# Shaping a minibinder against a ParB/Sulfiredoxin domain

The target was a ParB/Sulfiredoxin domain-containing protein from the Parcubacteria group: MENLEFIKSLTQEEVFETWRKGEENIEHWKTFWESKGYKSWEEWRRTTHKTLFEKPLKWGLYTVSDPLITIPEWRGGMFHSWNKWFYVNFPEKPPKLKDLLTHPGVQNHWYVREIAHNFKDVETTLMATRLLNDTINIAEGIHRACAITLMAHEKINLNAKILVMLADWPNQEPPKLGNWDNK

The starting design was a 72-residue minibinder: MTMEEIAEEIIEYFYKKAKEQDEELTMDFLNASIYEYSVENGLDLSTKDYQELSDFVRENIKKYFGSPLYDS

Backbone model:
Amino acid sequence: MENLEFIKSLTQEEVFETWRKGEENIEHWKTFWESKGYKSWEEWRRTTHKTLFEKPLKWGLYTVSDPLITIPEWRGGMFHSWNKWFYVNFPEKPPKLKDLLTHPGVQNHWYVREIAHNFKDVETTLMATRLLNDTINIAEGIHRACAITLMAHEKINLNAKILVMLADWPNQEPPKLGNWDNK
Amino acid sequence: MTMEEIAEEIIEYFYKKAKEQDEELTMDFLNASIYEYSVENGLDLSTKDYQELSDFVRENIKKYFGSPLYDS
Repeated sequence: MENLEFIKSLTQEEVFETWRKGEENIEHWKTFWESKGYKSWEEWRRTTHKTLFEKPLKWGLYTVSDPLITIPEWRGGMFHSWNKWFYVNFPEKPPKLKDLLTHPGVQNHWYVREIAHNFKDVETTLMATRLLNDTINIAEGIHRACAITLMAHEKINLNAKILVMLADWPNQEPPKLGNWDNK
Repeated sequence: MTMEEIAEEIIEYFYKKAKEQDEELTMDFLNASIYEYSVENGLDLSTKDYQELSDFVRENIKKYFGSPLYDS
């Protein structure tokens, strides 16, 4: 396992709880999902990530040992919006994060840059899938993953512990995330 | 044109595109729109100038839409 140190197995409920604790009370996300008419964070995220949670998967929690080396080699998630706006000119979709960073809209993305230049968390947890070909694709935390990739590019020190909740995904193609069914 | 004037044109471009394509007014879509505008108009900006432009867009979009865009 390339720079991943196994901590423990997770149930899908534990994955969801960990994600909820890290995101449910973030004001800008709450403003967003309320504006879309969702009644709770859970309703929102069970909708956006339905393909990931509708069937049981094998989950593990890992430490990413060298995140500035490791994470840029991971691939983006197959988010409907990112596929539409940021992946269009890449030969492989989703691209590797280091390649995605060459897109000026990603490299200069103000939220990505805000995270990269003001990375204050002592610890943060990402979510990803390991595909049948052993590639790793982001499932949650694309802005943080891009920010870590940007930090590697700009040689900014990362002092935070980076964890990943990693699912064994049963296909060669990553799960489709977001509003692919939204007309 | 100044960076501020370019930023105002980008905001108009973004709003027009959102309406025409029935798109949500999100941070990701706004950042994509800055890029698309720059390509369409042949803006060959350094990374620093691009970031300055992005900052002017960010500040001016708050005047038009308030906070919801920046919180998504």

The site was largely helical and rich in aromatics, including target F32, W82, W85, F86 and W110, alongside lysines and histidines. The binder met it with its second and third helices and its loops. All structures and binding effects described here were computed, not measured.

Each round began from the best design so far. Mutated residues belong to the binder, and the partners they touched belong to the target.

## Round 1: F29I, D71E

F29, in helix 2, lay against target W85, and loop residue D71 against H28. Predicted binding held about steady. Both replacements kept those partners, suggesting that similar chemistry could serve. The starting design stayed.

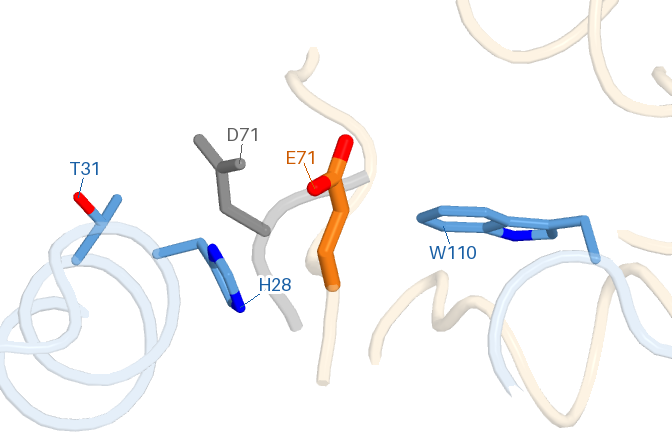
D71E near target H28, T31 and W110, with the old side chain gray, the new one orange and target residues blue. Each close-up shows one of several predicted models, with close polar atoms joined by dashes; the text goes by what most predictions agree on, which may be fewer bonds.

## Round 2: E9K, M27I, N31Q, R58L

E9, in helix 1, had no steady partner. M27 touched target H109, W110 and Y111, while N31 touched H109 and hydrogen-bonded to the W110 backbone. R58, in helix 3, met W110 and formed a salt bridge with E114.

This variant's predicted binding was on par with the starting design's, and it was not kept. The Y111 contact, backbone bond and salt bridge disappeared, apparently at little net cost.

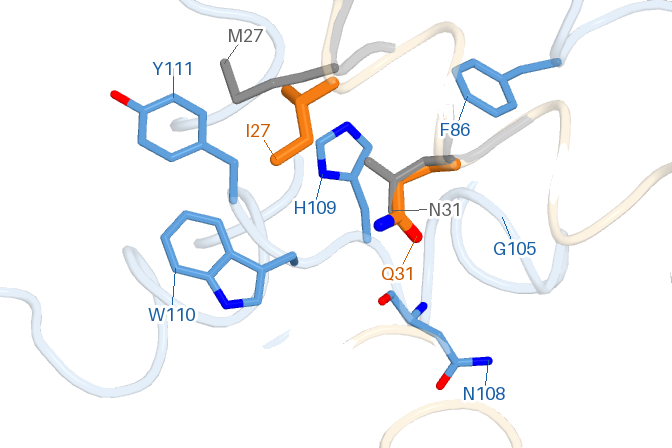
N31Q and M27I near target H109, W110 and Y111.

## Round 3: N31Q, D55N

N31 touched target H109 and the W110 backbone, while D55, in helix 3, had no steady partner. The result was a far tighter predicted binder and became the best design so far.

Q31 retained both contacts and reached G105, and N55 hydrogen-bonded to W110. Binder T47 and S54 also joined the interface. Neutral amides may suit this aromatic patch, but N31Q had brought no gain in round 2's combination, so neither mutation could be credited alone.

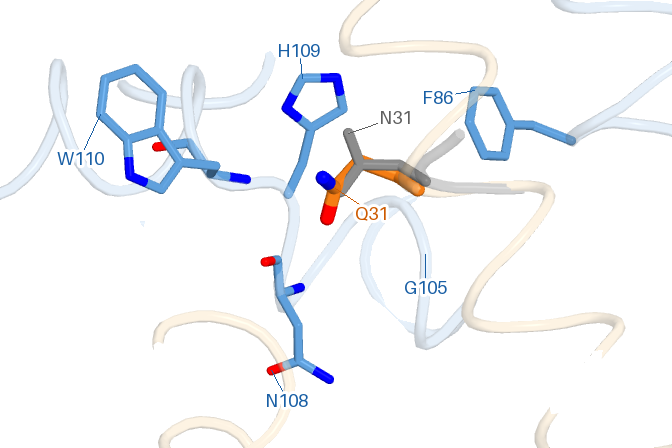
N31Q near target G105, H109 and W110.

## Round 4: M27Q, F29D, Q51H, S54A

M27 touched target H109 and W110, and F29 touched W85. In helix 3, Q51 and S54 flanked W110, with Q51 also hydrogen-bonding to the N108 backbone. With these mutations, modelled association deteriorated sharply.

D29 hydrogen-bonded to W85, but Q27 lost H109, H51 only grazed W110 and A54 had no steady partner. Reduced coverage of the tryptophans probably outweighed the new bond.

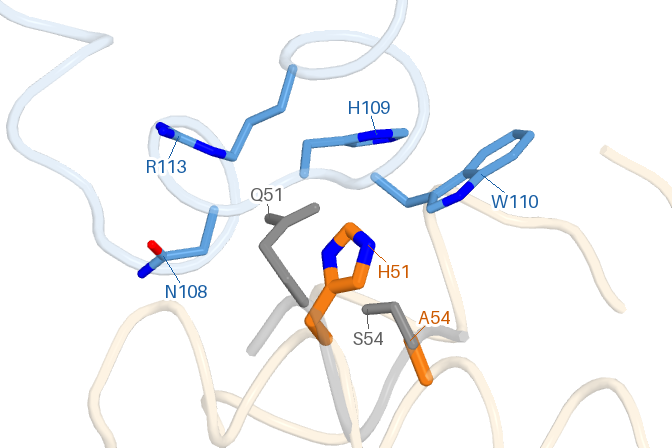
Q51H and S54A near target N108, W110 and R113.

## Round 5: Q21A, E23P, Q51T, L69K

Q21, in helix 1, grazed target K84, while loop residue E23 formed a salt bridge with it and touched W85. Q51 linked N108 and W110, and loop residue L69 had no steady partner. The mutations greatly weakened the predicted interaction.

A21 and P23 made no steady contacts, and the shorter T51 only brushed R113. K69 reached T31 and F32, apparently too little compensation.

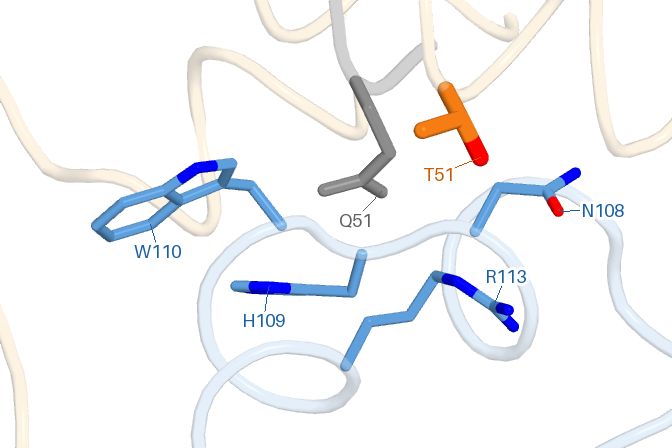
Q51T near target N108, W110 and R113.

## Round 6: Y50F, L69Q

Y50, in helix 3, rested against target P104 and N108, while L69 lacked a partner. These changes severely undermined the modelled interaction.

F50 kept only N108, Q69 found no partner, and binder Q31 lost its bond to the W110 backbone. Removing the tyrosine hydroxyl may have altered how the ring sat, although L69Q could also have contributed.

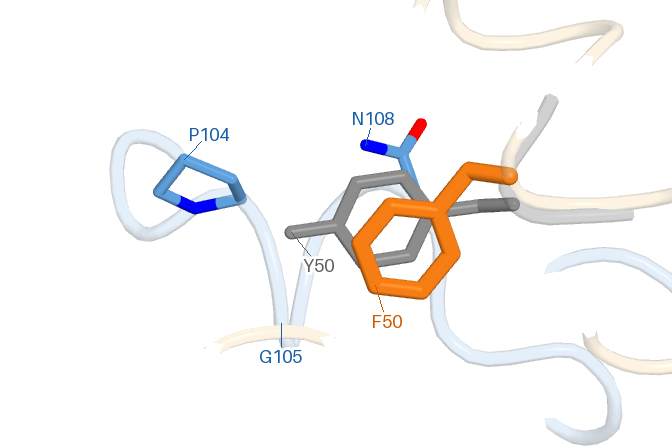
Y50F near target P104, G105 and N108.

## Round 7: E23Q, E24Q, Y50F, S54M

Loop residues E23 and E24 formed salt bridges with target K84 and K36. Y50 touched P104 and N108, and S54 touched W110. Predicted binding fell far below the best design so far.

The glutamines still touched the target but, being neutral, lost both salt bridges. F50 again missed P104, while M54 kept W110. Lost charge pairing was one plausible cause.

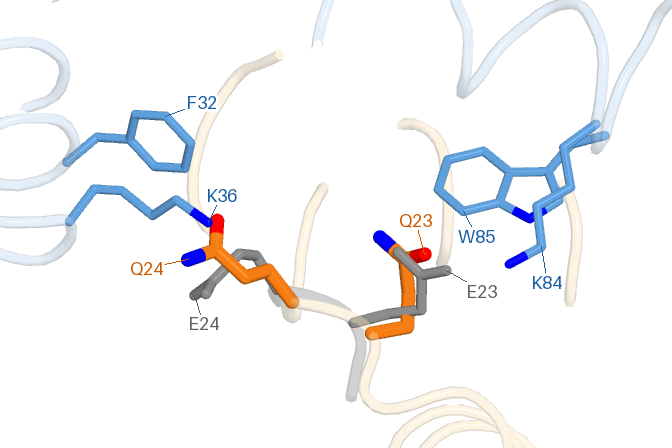
E24Q and E23Q near target F32, K36, K84 and W85.

## Round 8: F29Y, Y35E

In helix 2, F29 lay against target W85, and Y35 against H103 and P104. This variant's predicted binding was far weaker. It could not be placed reliably on the target, so no contacts could explain the result. Exchanging a ring for a carboxylate was the more drastic chemical change.

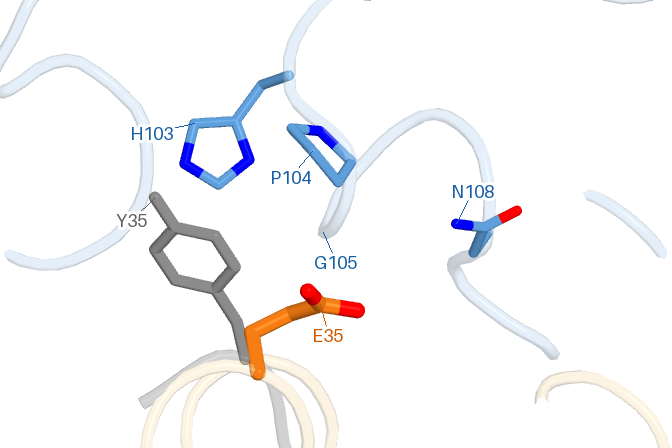
Y35E near target H103, P104 and G105.

## Round 9: E23Q, D28T, Q51R, Y70L

E23 paired with target K84, and D28, in helix 2, hydrogen-bonded to W82, H109 and H143. Q51 linked N108 and W110, and loop residue Y70 covered T31 and F32.

The result was a much looser predicted binder, with no dependable placement. Threonine might not sustain the aspartate's bonding network, but the other mutations clouded that inference.

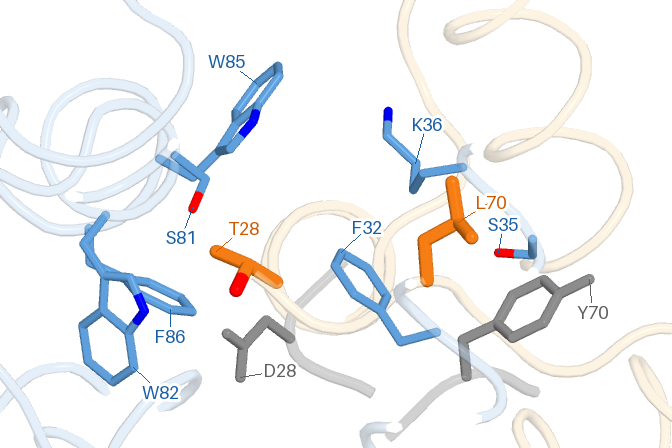
D28T and Y70L near target F32, W82 and W85.

## Round 10: T47E, Y50M, R58M, S72L

In helix 3, T47 hydrogen-bonded to target N108 and touched R113, Y50 met P104 and N108, and R58 met W110. Terminal S72 grazed W29. With these mutations, modelled association dropped steeply.

E47 bonded to Q107 instead and sat near E154, where like charges probably repelled. M50 scarcely reached N108. M58 kept W110 and L72 gained H28, apparently without offsetting the losses.

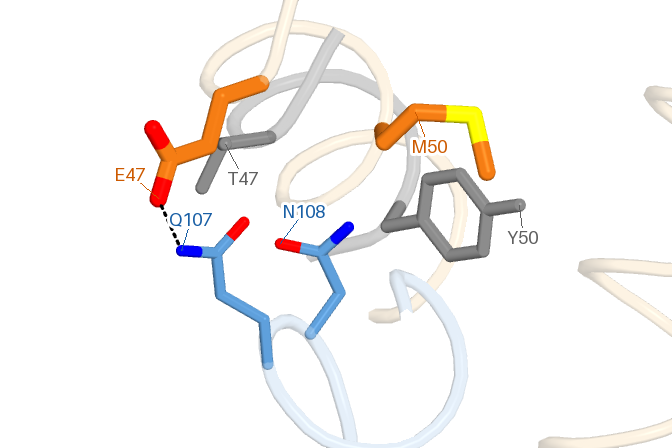
T47E and Y50M near target Q107 and N108, with the old binder laid onto the new pose.

## Round 11: D28Q, Y70F

D28 hydrogen-bonded to target W82, H109 and H143, and Y70 covered T31 and F32. The pair greatly weakened the predicted interaction and left the binder's position uncertain. A short carboxylate may fit those partners better than a longer amide, though here too position 70 changed alongside it.

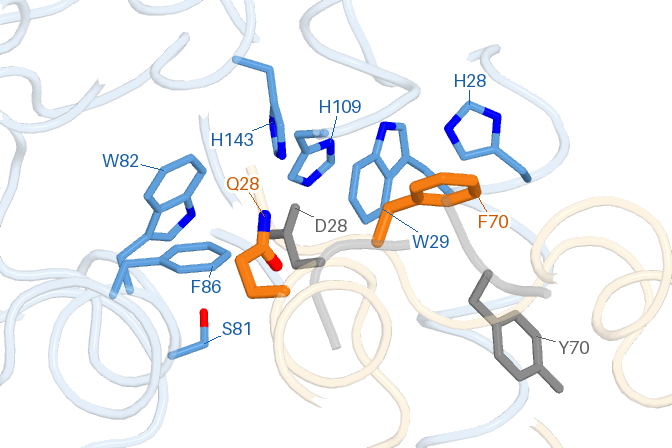
D28Q and Y70F near target H28, W82, H109 and H143.

## Round 12: M27I, T47V, R58K, S72I

M27 touched target H109 and W110, T47 bonded to N108, R58 met W110, and S72 grazed W29. These changes undermined the modelled interaction.

I27 added Y111, I72 settled against W29 and F32, and K58 kept W110. However, V47 lacked the hydroxyl for bonding to N108, and binder Q31 and N55 lost their bonds to W110. The added nonpolar contact probably did not repay those losses.

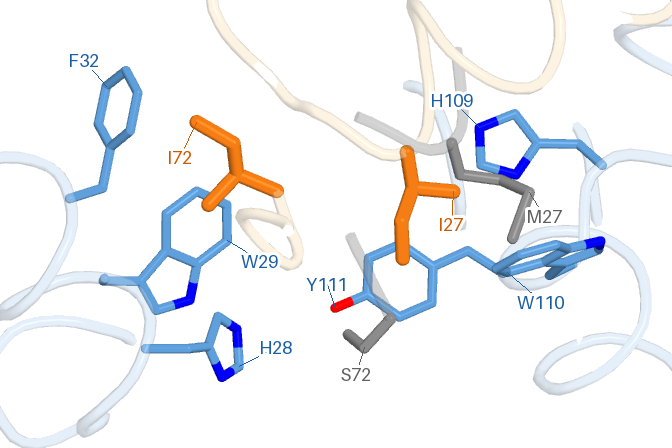
S72I and M27I near target W29, F32, W110 and Y111, with the old binder laid onto the new pose.

## Round 13: Y35H, R58L, D71I, S72V

Y35 lay against target H103 and P104, R58 met W110, and D71 and S72 brushed W29. Predicted binding deteriorated greatly.

H35 and L58 kept their partners, while I71 and V72 gained aromatic neighbors. These contacts did not explain the decline, although hydrogen bonds lost elsewhere, from binder Q31 and T47, might have contributed.

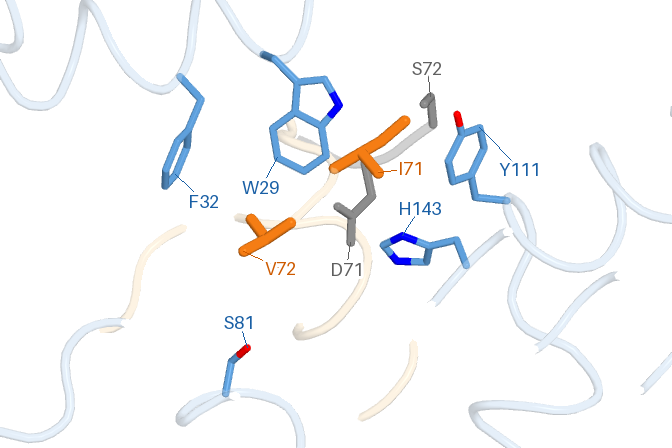
S72V and D71I near target W29, F32, Y111 and H143, with the old binder laid onto the new pose.

## Round 14: A32M, Y35L

In helix 2, A32 touched target W85 and F86, and Y35 touched H103 and P104. This variant's predicted binding was much weaker.

M32 kept both partners, but L35 lost H103, and binder Y50 slipped off P104. Leucine may have been a poor substitute for a flat ring there.

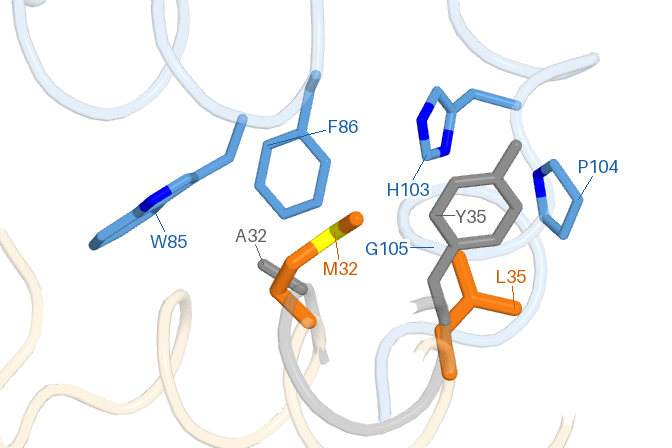
A32M and Y35L near target W85, F86, H103 and P104.

## Round 15: F29M, Y35E, T47Q, Q51T

F29 touched target W85, Y35 touched H103 and P104, and T47 and Q51 both bonded to N108. The result was a far looser predicted binder.

The pose shifted. M29 and Q47 preserved their main contacts, but E35 lost H103 and T51 had no steady partner, again suggesting that the original ring and amide fitted better.

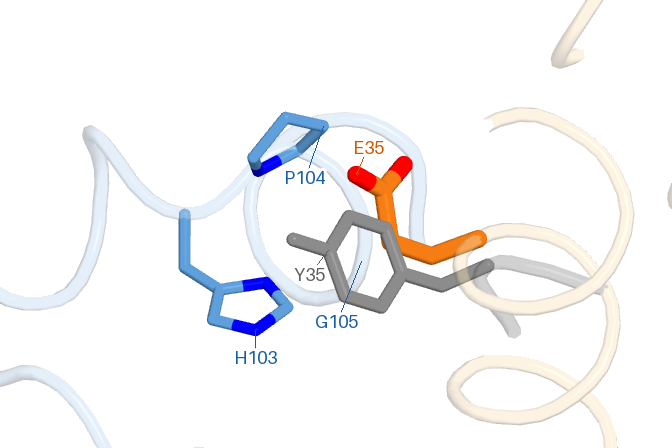
Y35E near target H103, P104 and G105.

## Round 16: E24D, M27I, A32L, D71I

E24 paired with target K36, M27 touched H109 and W110, A32 met W85 and F86, and D71 grazed W29. With these mutations, modelled association improved, giving a new best design so far.

D24 preserved the salt bridge, and I27 and L32 kept their partners. I71 nestled against H28, W29 and Y111. Nonpolar bulk probably suited these aromatic surfaces, though M27I and D71I had also appeared in weaker predicted binders, so the gain belonged to the combination.

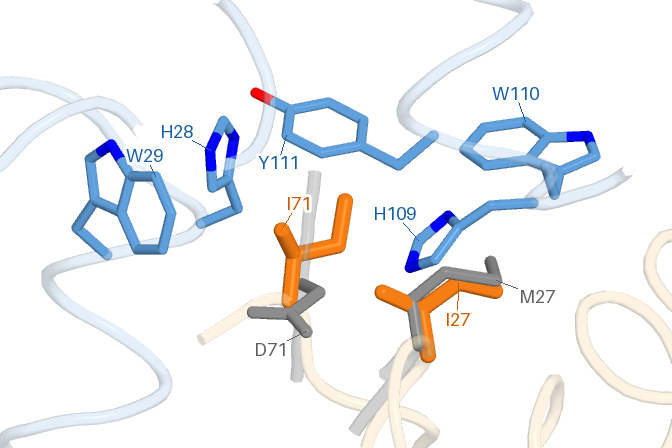
D71I and M27I near target H28, W29, W110 and Y111.

## Round 17: Y35H, Y50W

Y35 touched target H103 and P104, and Y50 touched P104 and N108. The pair left the predicted interaction about unchanged and was not carried forward.

H35 kept both partners, and W50 kept its own while adding G105. Rings bearing a polar group seemed acceptable at both positions, at least together.

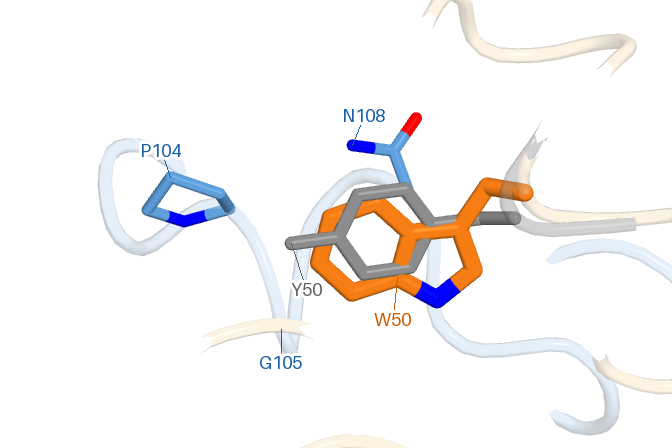
Y50W near target P104, G105 and N108.

## Round 18: E23R, F29M, Q51E, Y70F

E23 paired with target K84, F29 touched W85, Q51 linked N108 and W110, and Y70 covered T31, F32 and S35. These changes badly undermined the modelled interaction.

M29 kept W85, but R23 lost the salt bridge, E51 had no steady partner and F70 lost S35. Reversing the charge beside a lysine was one likely penalty.

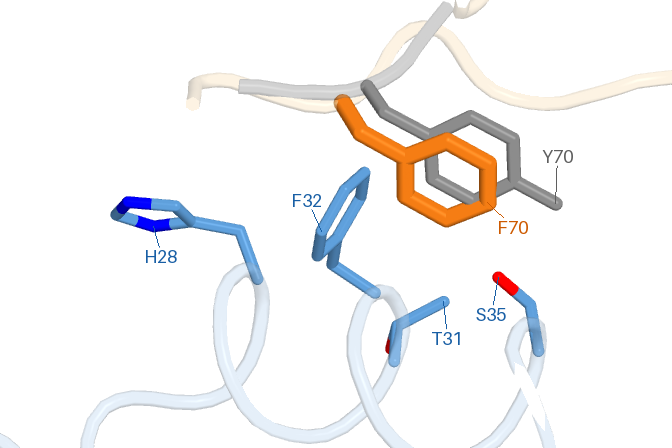
Y70F near target T31, F32 and S35.

## The final design and what the target wants

The best design overall came from round 16 and carried E24D, M27I, N31Q, A32L, D55N and D71I. Its interface was confidently modelled, and its predicted binding far exceeded the start's.

Its sequence was: MTMEEIAEEIIEYFYKKAKEQDEDLTIDFLQLSIYEYSVENGLDLSTKDYQELSNFVRENIKKYFGSPLYIS

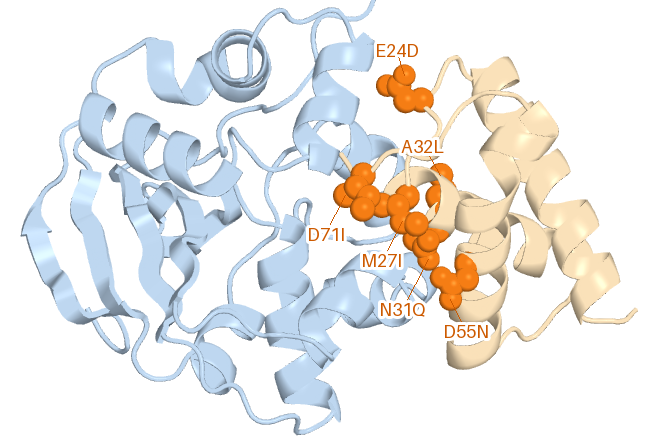
The final complex, with the target pale blue, the binder pale orange and side chains that differ from the start as orange spheres.

Since mutations always came in groups, preferences at single positions remained inferences. The predictions favored aspartate at binder position 28, facing target W82, H109 and H143, and acids at 23 and 24, facing K84 and K36. They favored nonpolar side chains against the target's aromatics: binder I27 at W110, F29 and L32 at W85, and I71 at W29 and Y111.

Around target N108 and W110, the predictions favored neutral hydrogen-bonding groups, namely binder Q31, T47, Q51 and N55. Near target P104, they favored rings with a polar group at binder positions 35 and 50, and at position 70 they favored keeping tyrosine against target F32.

The changes to avoid, on these predictions, were replacing binder D28 or Q51, removing the acid at 23, putting an acid at 47 near target E154, and giving up the rings at 35 and 50. Extra nonpolar contact was favored only when the surrounding hydrogen bonds survived.